# Nanobody substitutions against DinB from Acidobacteriota

The nanobody covered a largely aromatic and aliphatic surface of the damage-inducible protein DinB from Acidobacteriota, formed by helices, neighbouring strands and a loop. All structures and changes in binding described here were computed, and none was measured.

Target sequence: MRIADTLLPEWDHELAVTRRVVERIPDEKLDWKPHEKSWTLRQLATHLVGIPGWMPMIIEKDRADLAAGDANAISSPAESRAELVRRFGEYAAAARTALAGADNATLLAPWSLRNGATTFFTMPRAGVLRGFIFSHMIHHRAQLAVYLRLLDVPVPSIYGPSADESGS

Starting nanobody (VHH): QVQLQESGGGLVQAGGSLRLSCKASGILDGIEFMTWYRQAPGKERELVALIMNSGGTRTVDSVKGRFTISRDNVQNTVYLEMNNLKPEDTAVYYCNALKWLAGEQYWGQGTQVTVSS

Predicted complex (target, then binder):
């Protein structure tokens, strides 16, 4: 059994849920933040949407190098909900293609995060995907749902109904 | 967005100990690693130790068993406990905060550690 075949249904479900939350982002509130020590909505949403954008680099290369600028496009601040949704769709689709093509040898092989000559970590790609992509996306999606609630934006159902999506 | 302030450097004799501190402030969400680097005169900056959000740590072989990285989450402070110091440990020590998934990293100003023979 391929590891990727066990991950793809989870990926499809979590990306569909995340997309619905990203689609609720109010453009006029992108610079809003709930606290001085918190990200703005723009910062949080840009980060969340960028998470799937890492997946082709994790699967198709043996490392990312921060000194080479490997994160620059993914992390550029988004200017609108429309841009966030467009980026998310493109990143999600590319990520799915990379994941669907990954065999067990690839996913069990080491991947490294580096900054020039300095290696921060090396671990199997499957571990990177679990900890820094799947779980990380869910974590920040939960933060985004709280931001939406604080901004009086209806929150979609996530793993069950919300106060706003009770079937109406 | 993140400010880092190192302290605790100084002059110490070989075999001695120091504890470096790095206090973090600002927008700390999204930091995946806190790292100590050092730069000796005429050399490139090198990683010494890192600590992950999970509490997992890593130290390089040259300081393994002598240096320990730890964190106080209440004070948002990372420590480098340095024991059995050697002259070769003489360097400016820098704190680094890494938000690698966001493509951002932040540096402190550095603190001098000088180990006399």

Numbering is sequential along each chain and follows no antibody scheme. In the starting model, the binder's CDR3 lay against target Trp54, Phe132 and their neighbours, CDR1 reached the target loop at Trp39, and CDR2 and the framework met the strand around target Phe120. Each mutant was made from the best design so far, the incumbent, and compared with it.

## W100Y

The W100Y mutant's predicted affinity was far below that of the starting design. Binder Trp100, in CDR3, had nestled among target Trp54, Trp111, Leu113, Phe121 and Phe132, whereas the mutant could not be placed reliably. Tyrosine kept an aromatic ring, but its hydroxyl may have lacked a partner in this hydrophobic pocket.

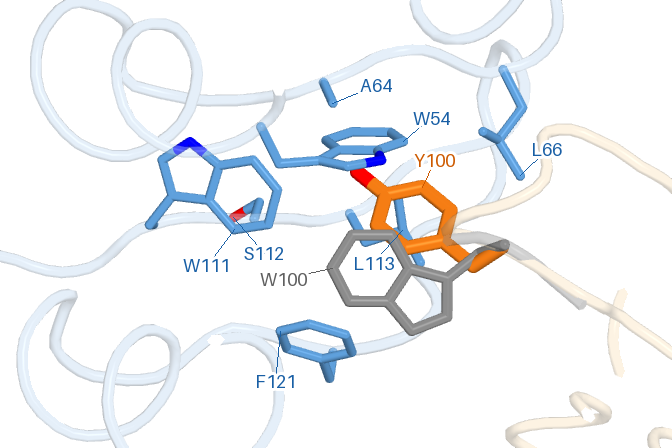
W100Y laid onto the earlier pose near target Trp54, Trp111, Leu113 and Phe121, with the old side chain gray, the new one orange and target residues blue. Each close-up shows one of several predicted models, with close polar atoms joined by dashes; the description keeps to bonds found in a majority of the models.

## E32L

In modelled binding, the E32L mutant was severely impaired. Binder Glu32, in CDR1, had only grazed target Phe132 and His136, yet leucine left no dependable complex. Such light contacts did not explain the loss.

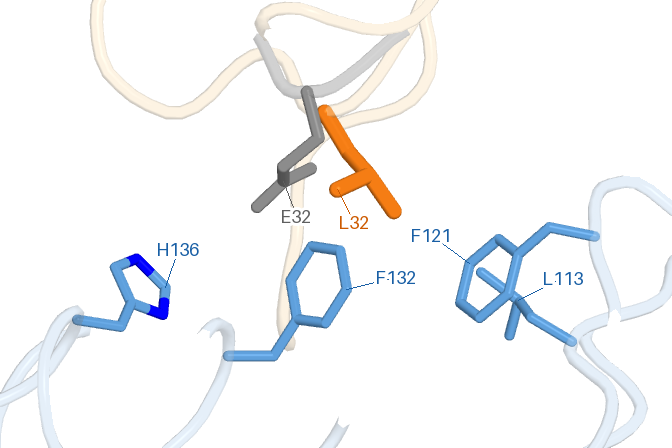
E32L beside target Leu113, Phe121, Phe132 and His136.

## R58I

Next came R58I, which was predicted to hurt binding badly. Binder Arg58, in CDR2, had formed a hydrogen bond to the backbone of target Thr119, and with isoleucine the binding mode became uncertain. An isoleucine side chain cannot donate such a bond, which may have mattered in this design.

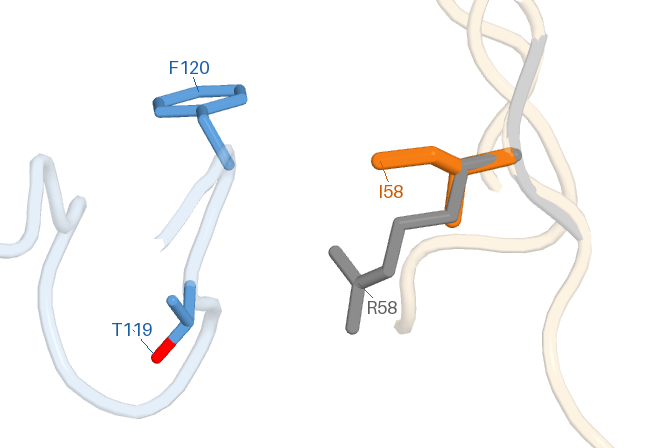
R58I laid onto the earlier pose beside target Thr119 and Phe120.

## Q105F

The computed binding outlook for Q105F was strongly positive, and this mutant became the incumbent. Binder Gln105, in CDR3, had merely brushed target Asn115, while phenylalanine rested against target Leu66, Asn115 and Phe120. The ring probably covered a hydrophobic patch that the polar glutamine had left unused.

Contacts also shifted elsewhere. Binder Glu32 settled against target Phe132, and binder Phe33 gained target Met123 and Phe132. Binder Ile27 lost target Ser38 and Trp39, and binder Leu47 lost target Thr118.

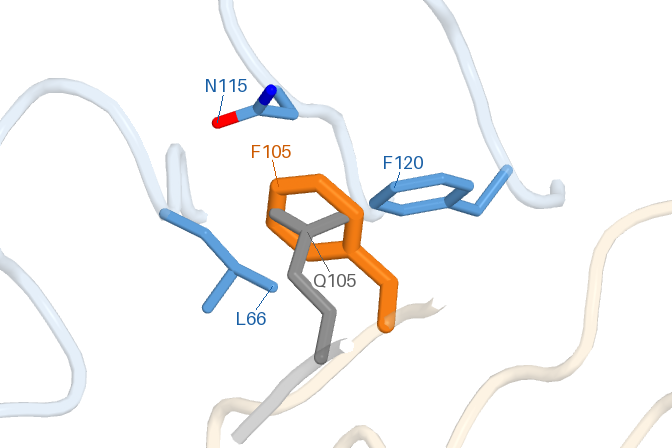
Q105F with target Leu66, Asn115 and Phe120.

## F105I

Compared with the new incumbent, the F105I mutant had lower predicted affinity, so Phe105 stayed. Isoleucine still met target Leu66 and Asn115 but no longer reached Phe120, suggesting that the ring's reach or flat face mattered. Binder Phe33 also lost target Met123, and binder Tyr37 and Arg58 lost hydrogen bonds to the backbone of target Thr119 and Thr122, respectively.

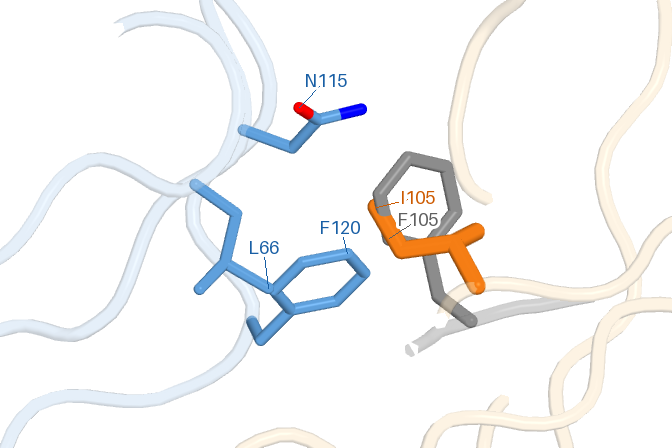
F105I with target Leu66, Asn115 and Phe120.

## A102T

Binding-wise, the A102T mutant was predicted to be greatly impaired. Binder Ala102, in CDR3, had used its backbone to hydrogen-bond with target Ser75, and the mutant found no convincing placement. Threonine offers the same backbone groups, so its branched side chain may have crowded the site or altered the loop's shape.

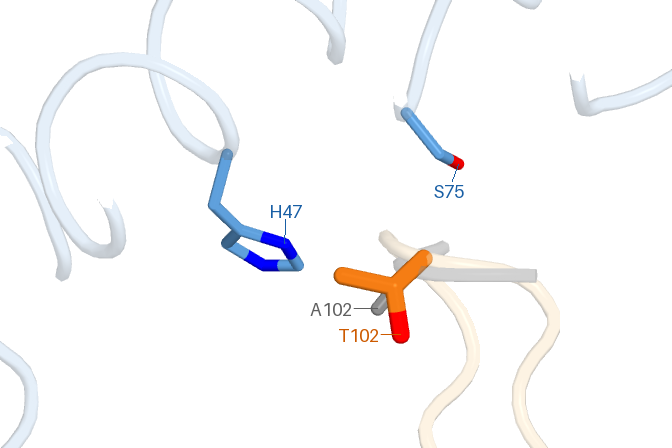
A102T laid onto the earlier pose near target His47 and Ser75.

## G30E

The next substitution, G30E, hurt modelled binding. Binder Gly30, in CDR1, had scarcely met target Trp39, whereas glutamate lay against target Trp39 and His140 and hydrogen-bonded to the latter. However, binder Asp29 lost its packing against target Trp39, and binder Arg58 lost its bond to the backbone of target Thr122. The new contacts may not have repaid these losses or the loss of glycine's backbone freedom.

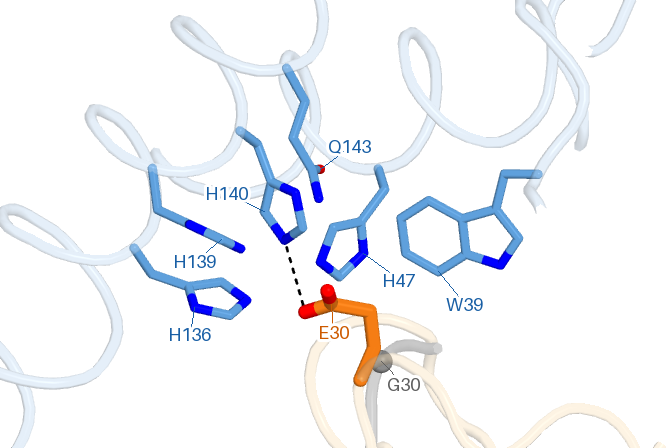
G30E near target Trp39, His136, His139 and His140.

## D29R

For D29R, the predicted outlook was strongly negative. Binder Asp29, in CDR1, had leaned on target Trp39, and with arginine the model gave no trustworthy arrangement. A long, positive side chain may have suited this target loop poorly, since the loop already carried Lys37.

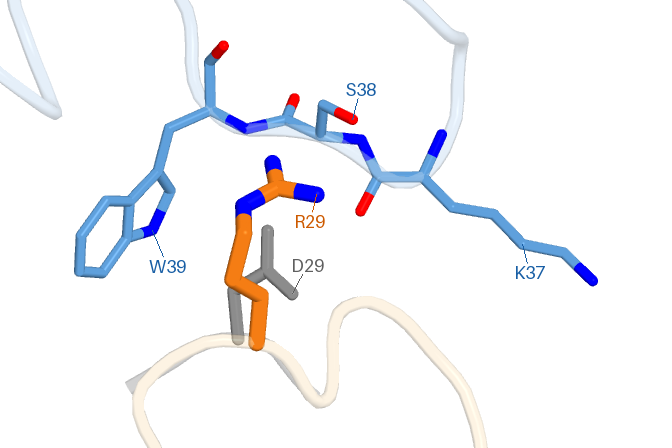
D29R laid onto the earlier pose beside target Lys37, Ser38 and Trp39.

## L101F

The L101F mutant's computed affinity fell far short of the incumbent's. Binder Leu101, in CDR3, had fitted among target Trp54, Phe132 and His136, with its backbone hydrogen-bonded to Trp54. Phenylalanine left the complex poorly defined. It preserved hydrophobicity, so the likelier problem was fitting a larger, rigid ring against the target helices.

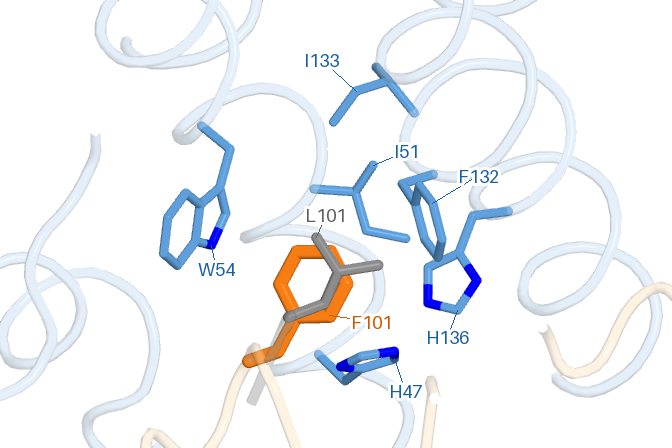
L101F among target Ile51, Trp54, Phe132 and His136.

## L101N

In predicted binding, the L101N mutant was heavily impaired. No reliable pose replaced the one in which leucine met target Trp54, Phe132 and His136. Asparagine is close to leucine in shape but polar, which suggested that the site needed a nonpolar side chain as well as a suitable size.

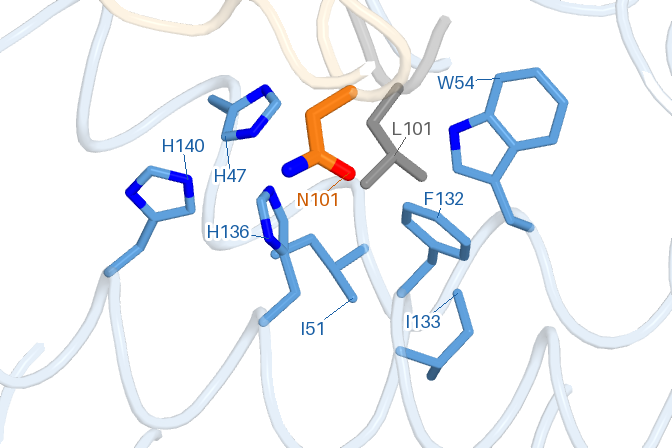
L101N laid onto the earlier pose among target Ile51, Trp54, Phe132 and His136.

## F105W

Then came F105W, which was expected to weaken binding sharply. Tryptophan touched target Leu66, Asn115 and Phe120, just as phenylalanine had, but binder Leu98 lost contact with target Leu113 and Phe121. The bulkier ring may have kept its own partners while displacing another part of CDR3. Phenylalanine remained the favored residue here.

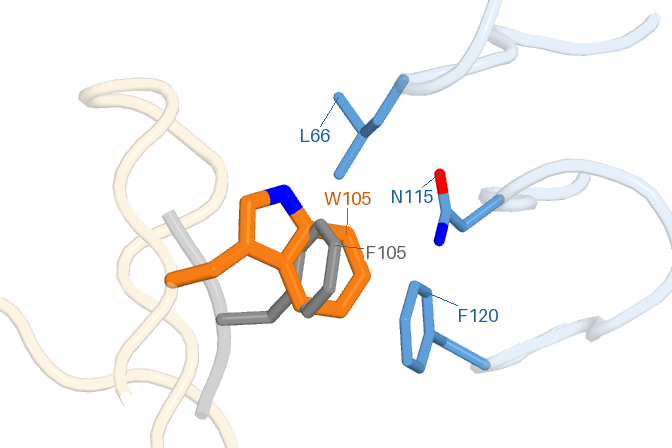
F105W with target Leu66, Asn115 and Phe120.

## F33Y

The modelled outlook for F33Y was very poor. Binder Phe33, in CDR1, had sat against target Phe121, Met123 and Phe132, and the tyrosine mutant had no well-defined position on the target. The only addition was a hydroxyl, which probably lacked room or a hydrogen-bond partner among these nonpolar side chains.

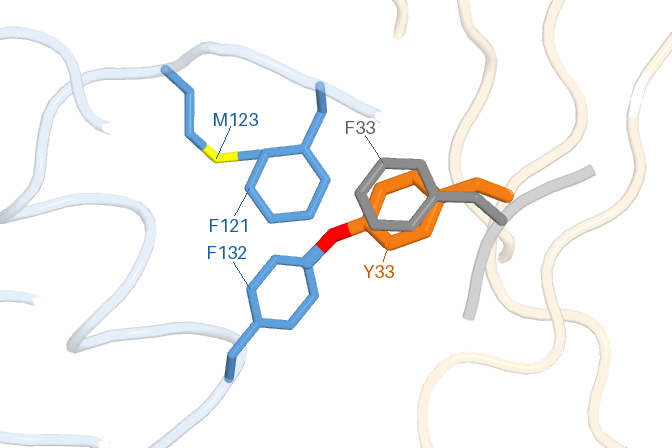
F33Y with target Phe121, Met123 and Phe132.

## W100F

The W100F mutant's predicted affinity was higher than the incumbent's, and W100F+Q105F was carried forward. Phenylalanine kept the partners that tryptophan had in the Q105F design: target Trp54, Trp111, Leu113, Phe121, Val128 and Phe132. Binder Leu101 gained target Ile51 and binder Glu32 gained target His136, so the smaller ring may have let its neighbours seat more closely.

Binder Arg58 lost its hydrogen bond to the backbone of target Thr122. That bond had also disappeared with F105I and G30E, so its loss alone was a poor guide to the outcome.

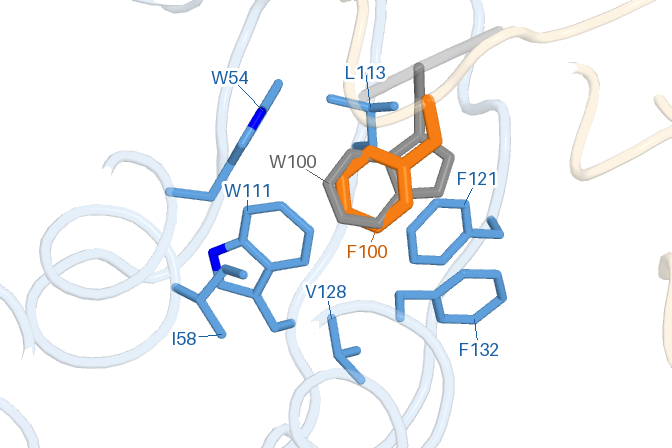
W100F among target Trp54, Trp111, Leu113, Phe121, Val128 and Phe132.

## N96R

Binding-wise, the N96R mutant was computed to be far weaker than the new incumbent. Binder Asn96, at the base of CDR3, had made only glancing contact with target Phe120, and arginine left the docking uncertain. A long, charged side chain may have been hard to accommodate, though the contacts did not establish a cause.

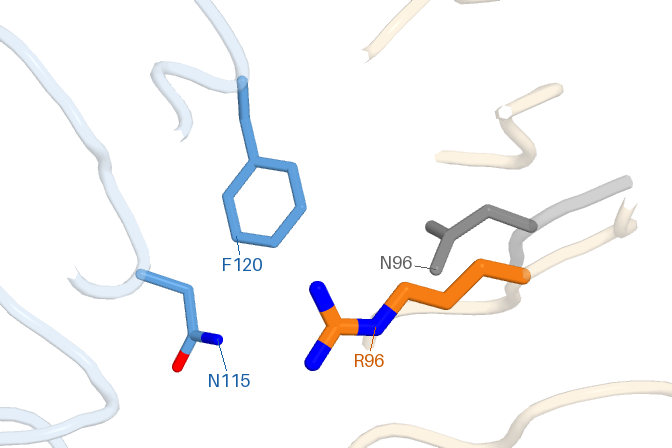
N96R near target Asn115 and Phe120.

## F100L

F100L followed, and it greatly hurt predicted binding. Binder Phe100 had occupied the pocket lined by target Trp54, Trp111, Phe121, Phe132 and their aliphatic neighbours, but leucine yielded no credible complex. Hydrophobicity alone appeared insufficient, perhaps because leucine could not match a flat ring's fit against the aromatic walls.

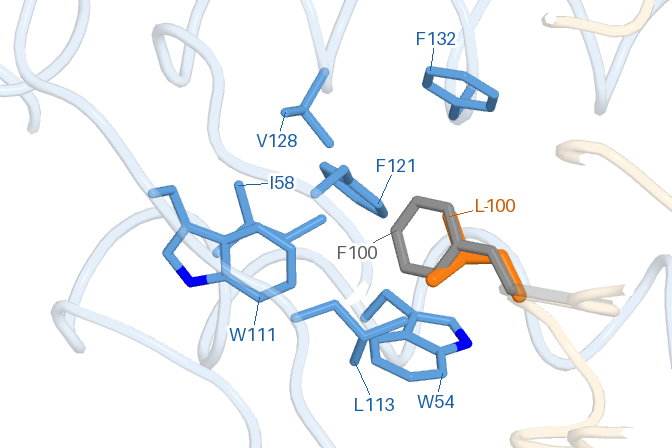
F100L laid onto the earlier pose among target Trp54, Trp111, Phe121 and Phe132.

## N96D

The computed outlook for N96D was strongly unfavorable. Asparagine had lightly touched target Phe120, while aspartate made no lasting contact with the target, a difference too small to explain the result. Together with N96R, it suggested that a charge of either sign was poorly tolerated at the base of CDR3.

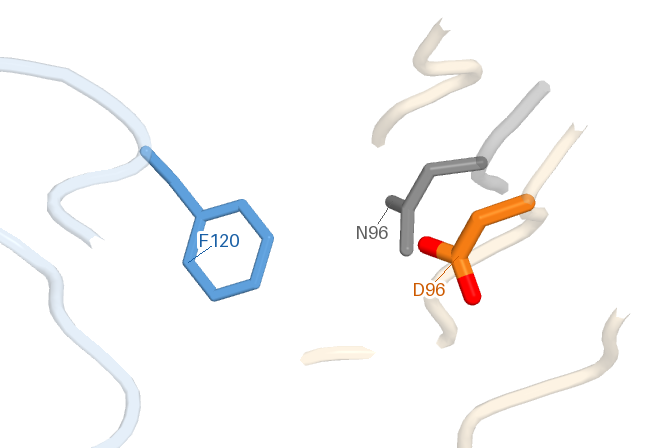
N96D near target Phe120.

## F100Y

Relative to the incumbent, the F100Y mutant had much lower modelled affinity. Phenylalanine's fit among target Trp54, Trp111, Val128 and the other pocket residues gave way to an unreliable placement. Tyrosine had now fared poorly here in both backgrounds, consistent with a cost for burying its hydroxyl.

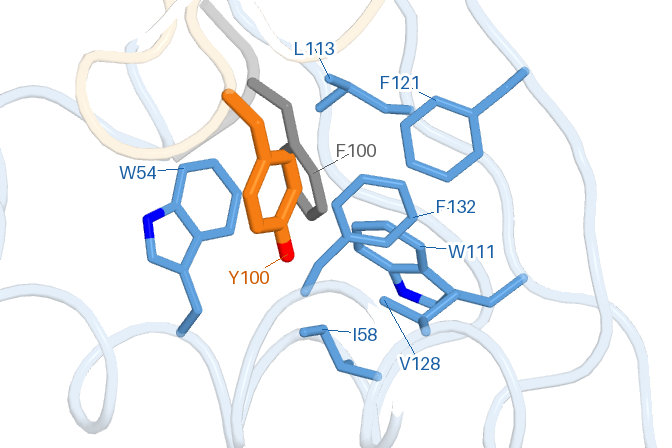
F100Y laid onto the earlier pose among target Trp54, Trp111, Val128 and Phe132.

## L101A

In predicted binding, the L101A mutant was severely impaired. Binder Leu101 had contacted target Ile51, Trp54, Phe132 and His136, and with alanine the model settled on no clear complex. Alanine could in principle keep the backbone hydrogen bond to target Trp54, but its methyl group probably left the site underfilled.

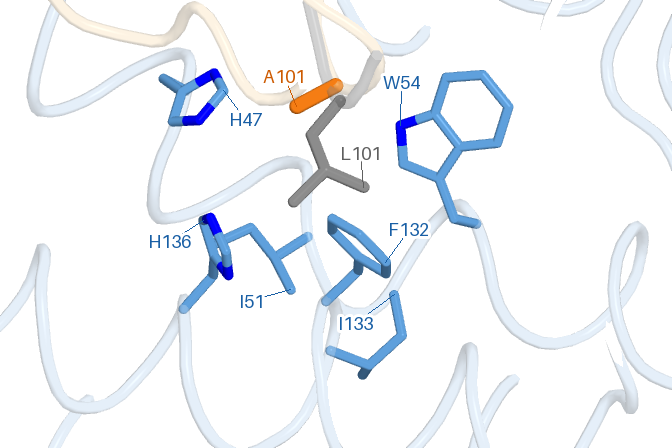
L101A laid onto the earlier pose among target Ile51, Trp54, Phe132 and His136.

## W100F+Q105F

The best design overall was W100F+Q105F. It was predicted to bind far better than the starting nanobody, and its interface was modelled with confidence.

Final sequence: QVQLQESGGGLVQAGGSLRLSCKASGILDGIEFMTWYRQAPGKERELVALIMNSGGTRTVDSVKGRFTISRDNVQNTVYLEMNNLKPEDTAVYYCNALKFLAGEFYWGQGTQVTVSS

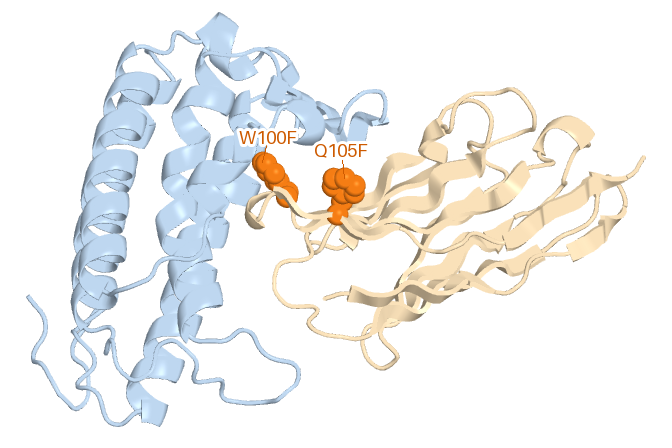
The whole final complex, with the target pale blue, the binder pale orange and the W100F+Q105F side chains as orange spheres.

## What this target wanted from a binder

The predictions favored closely fitted hydrophobic side chains in CDR3. Binder position 100 did best with phenylalanine in the pocket around target Trp54 and Trp111, with tryptophan second. Binder position 101 favored leucine over larger, smaller or polar replacements, and position 105 favored phenylalanine against target Leu66 and Phe120. In CDR1, binder Phe33 extended this nonpolar core.

Around the core, the predictions favored keeping binder Asp29, Gly30, Glu32, Asn96 and Ala102, and Arg58 was preferred to isoleucine in the starting design. Binder Tyr37, Leu98 and Trp107 met the target strands in the final model, but were never varied.

The changes to avoid, according to the models, were a ring hydroxyl at binder position 33 or 100, an aliphatic replacement at 100 or 105, extra bulk at 101, 102 or 105, and charge at 96. Size and shape appeared to matter as much as hydrophobicity, and a new contact did not guarantee better predicted binding.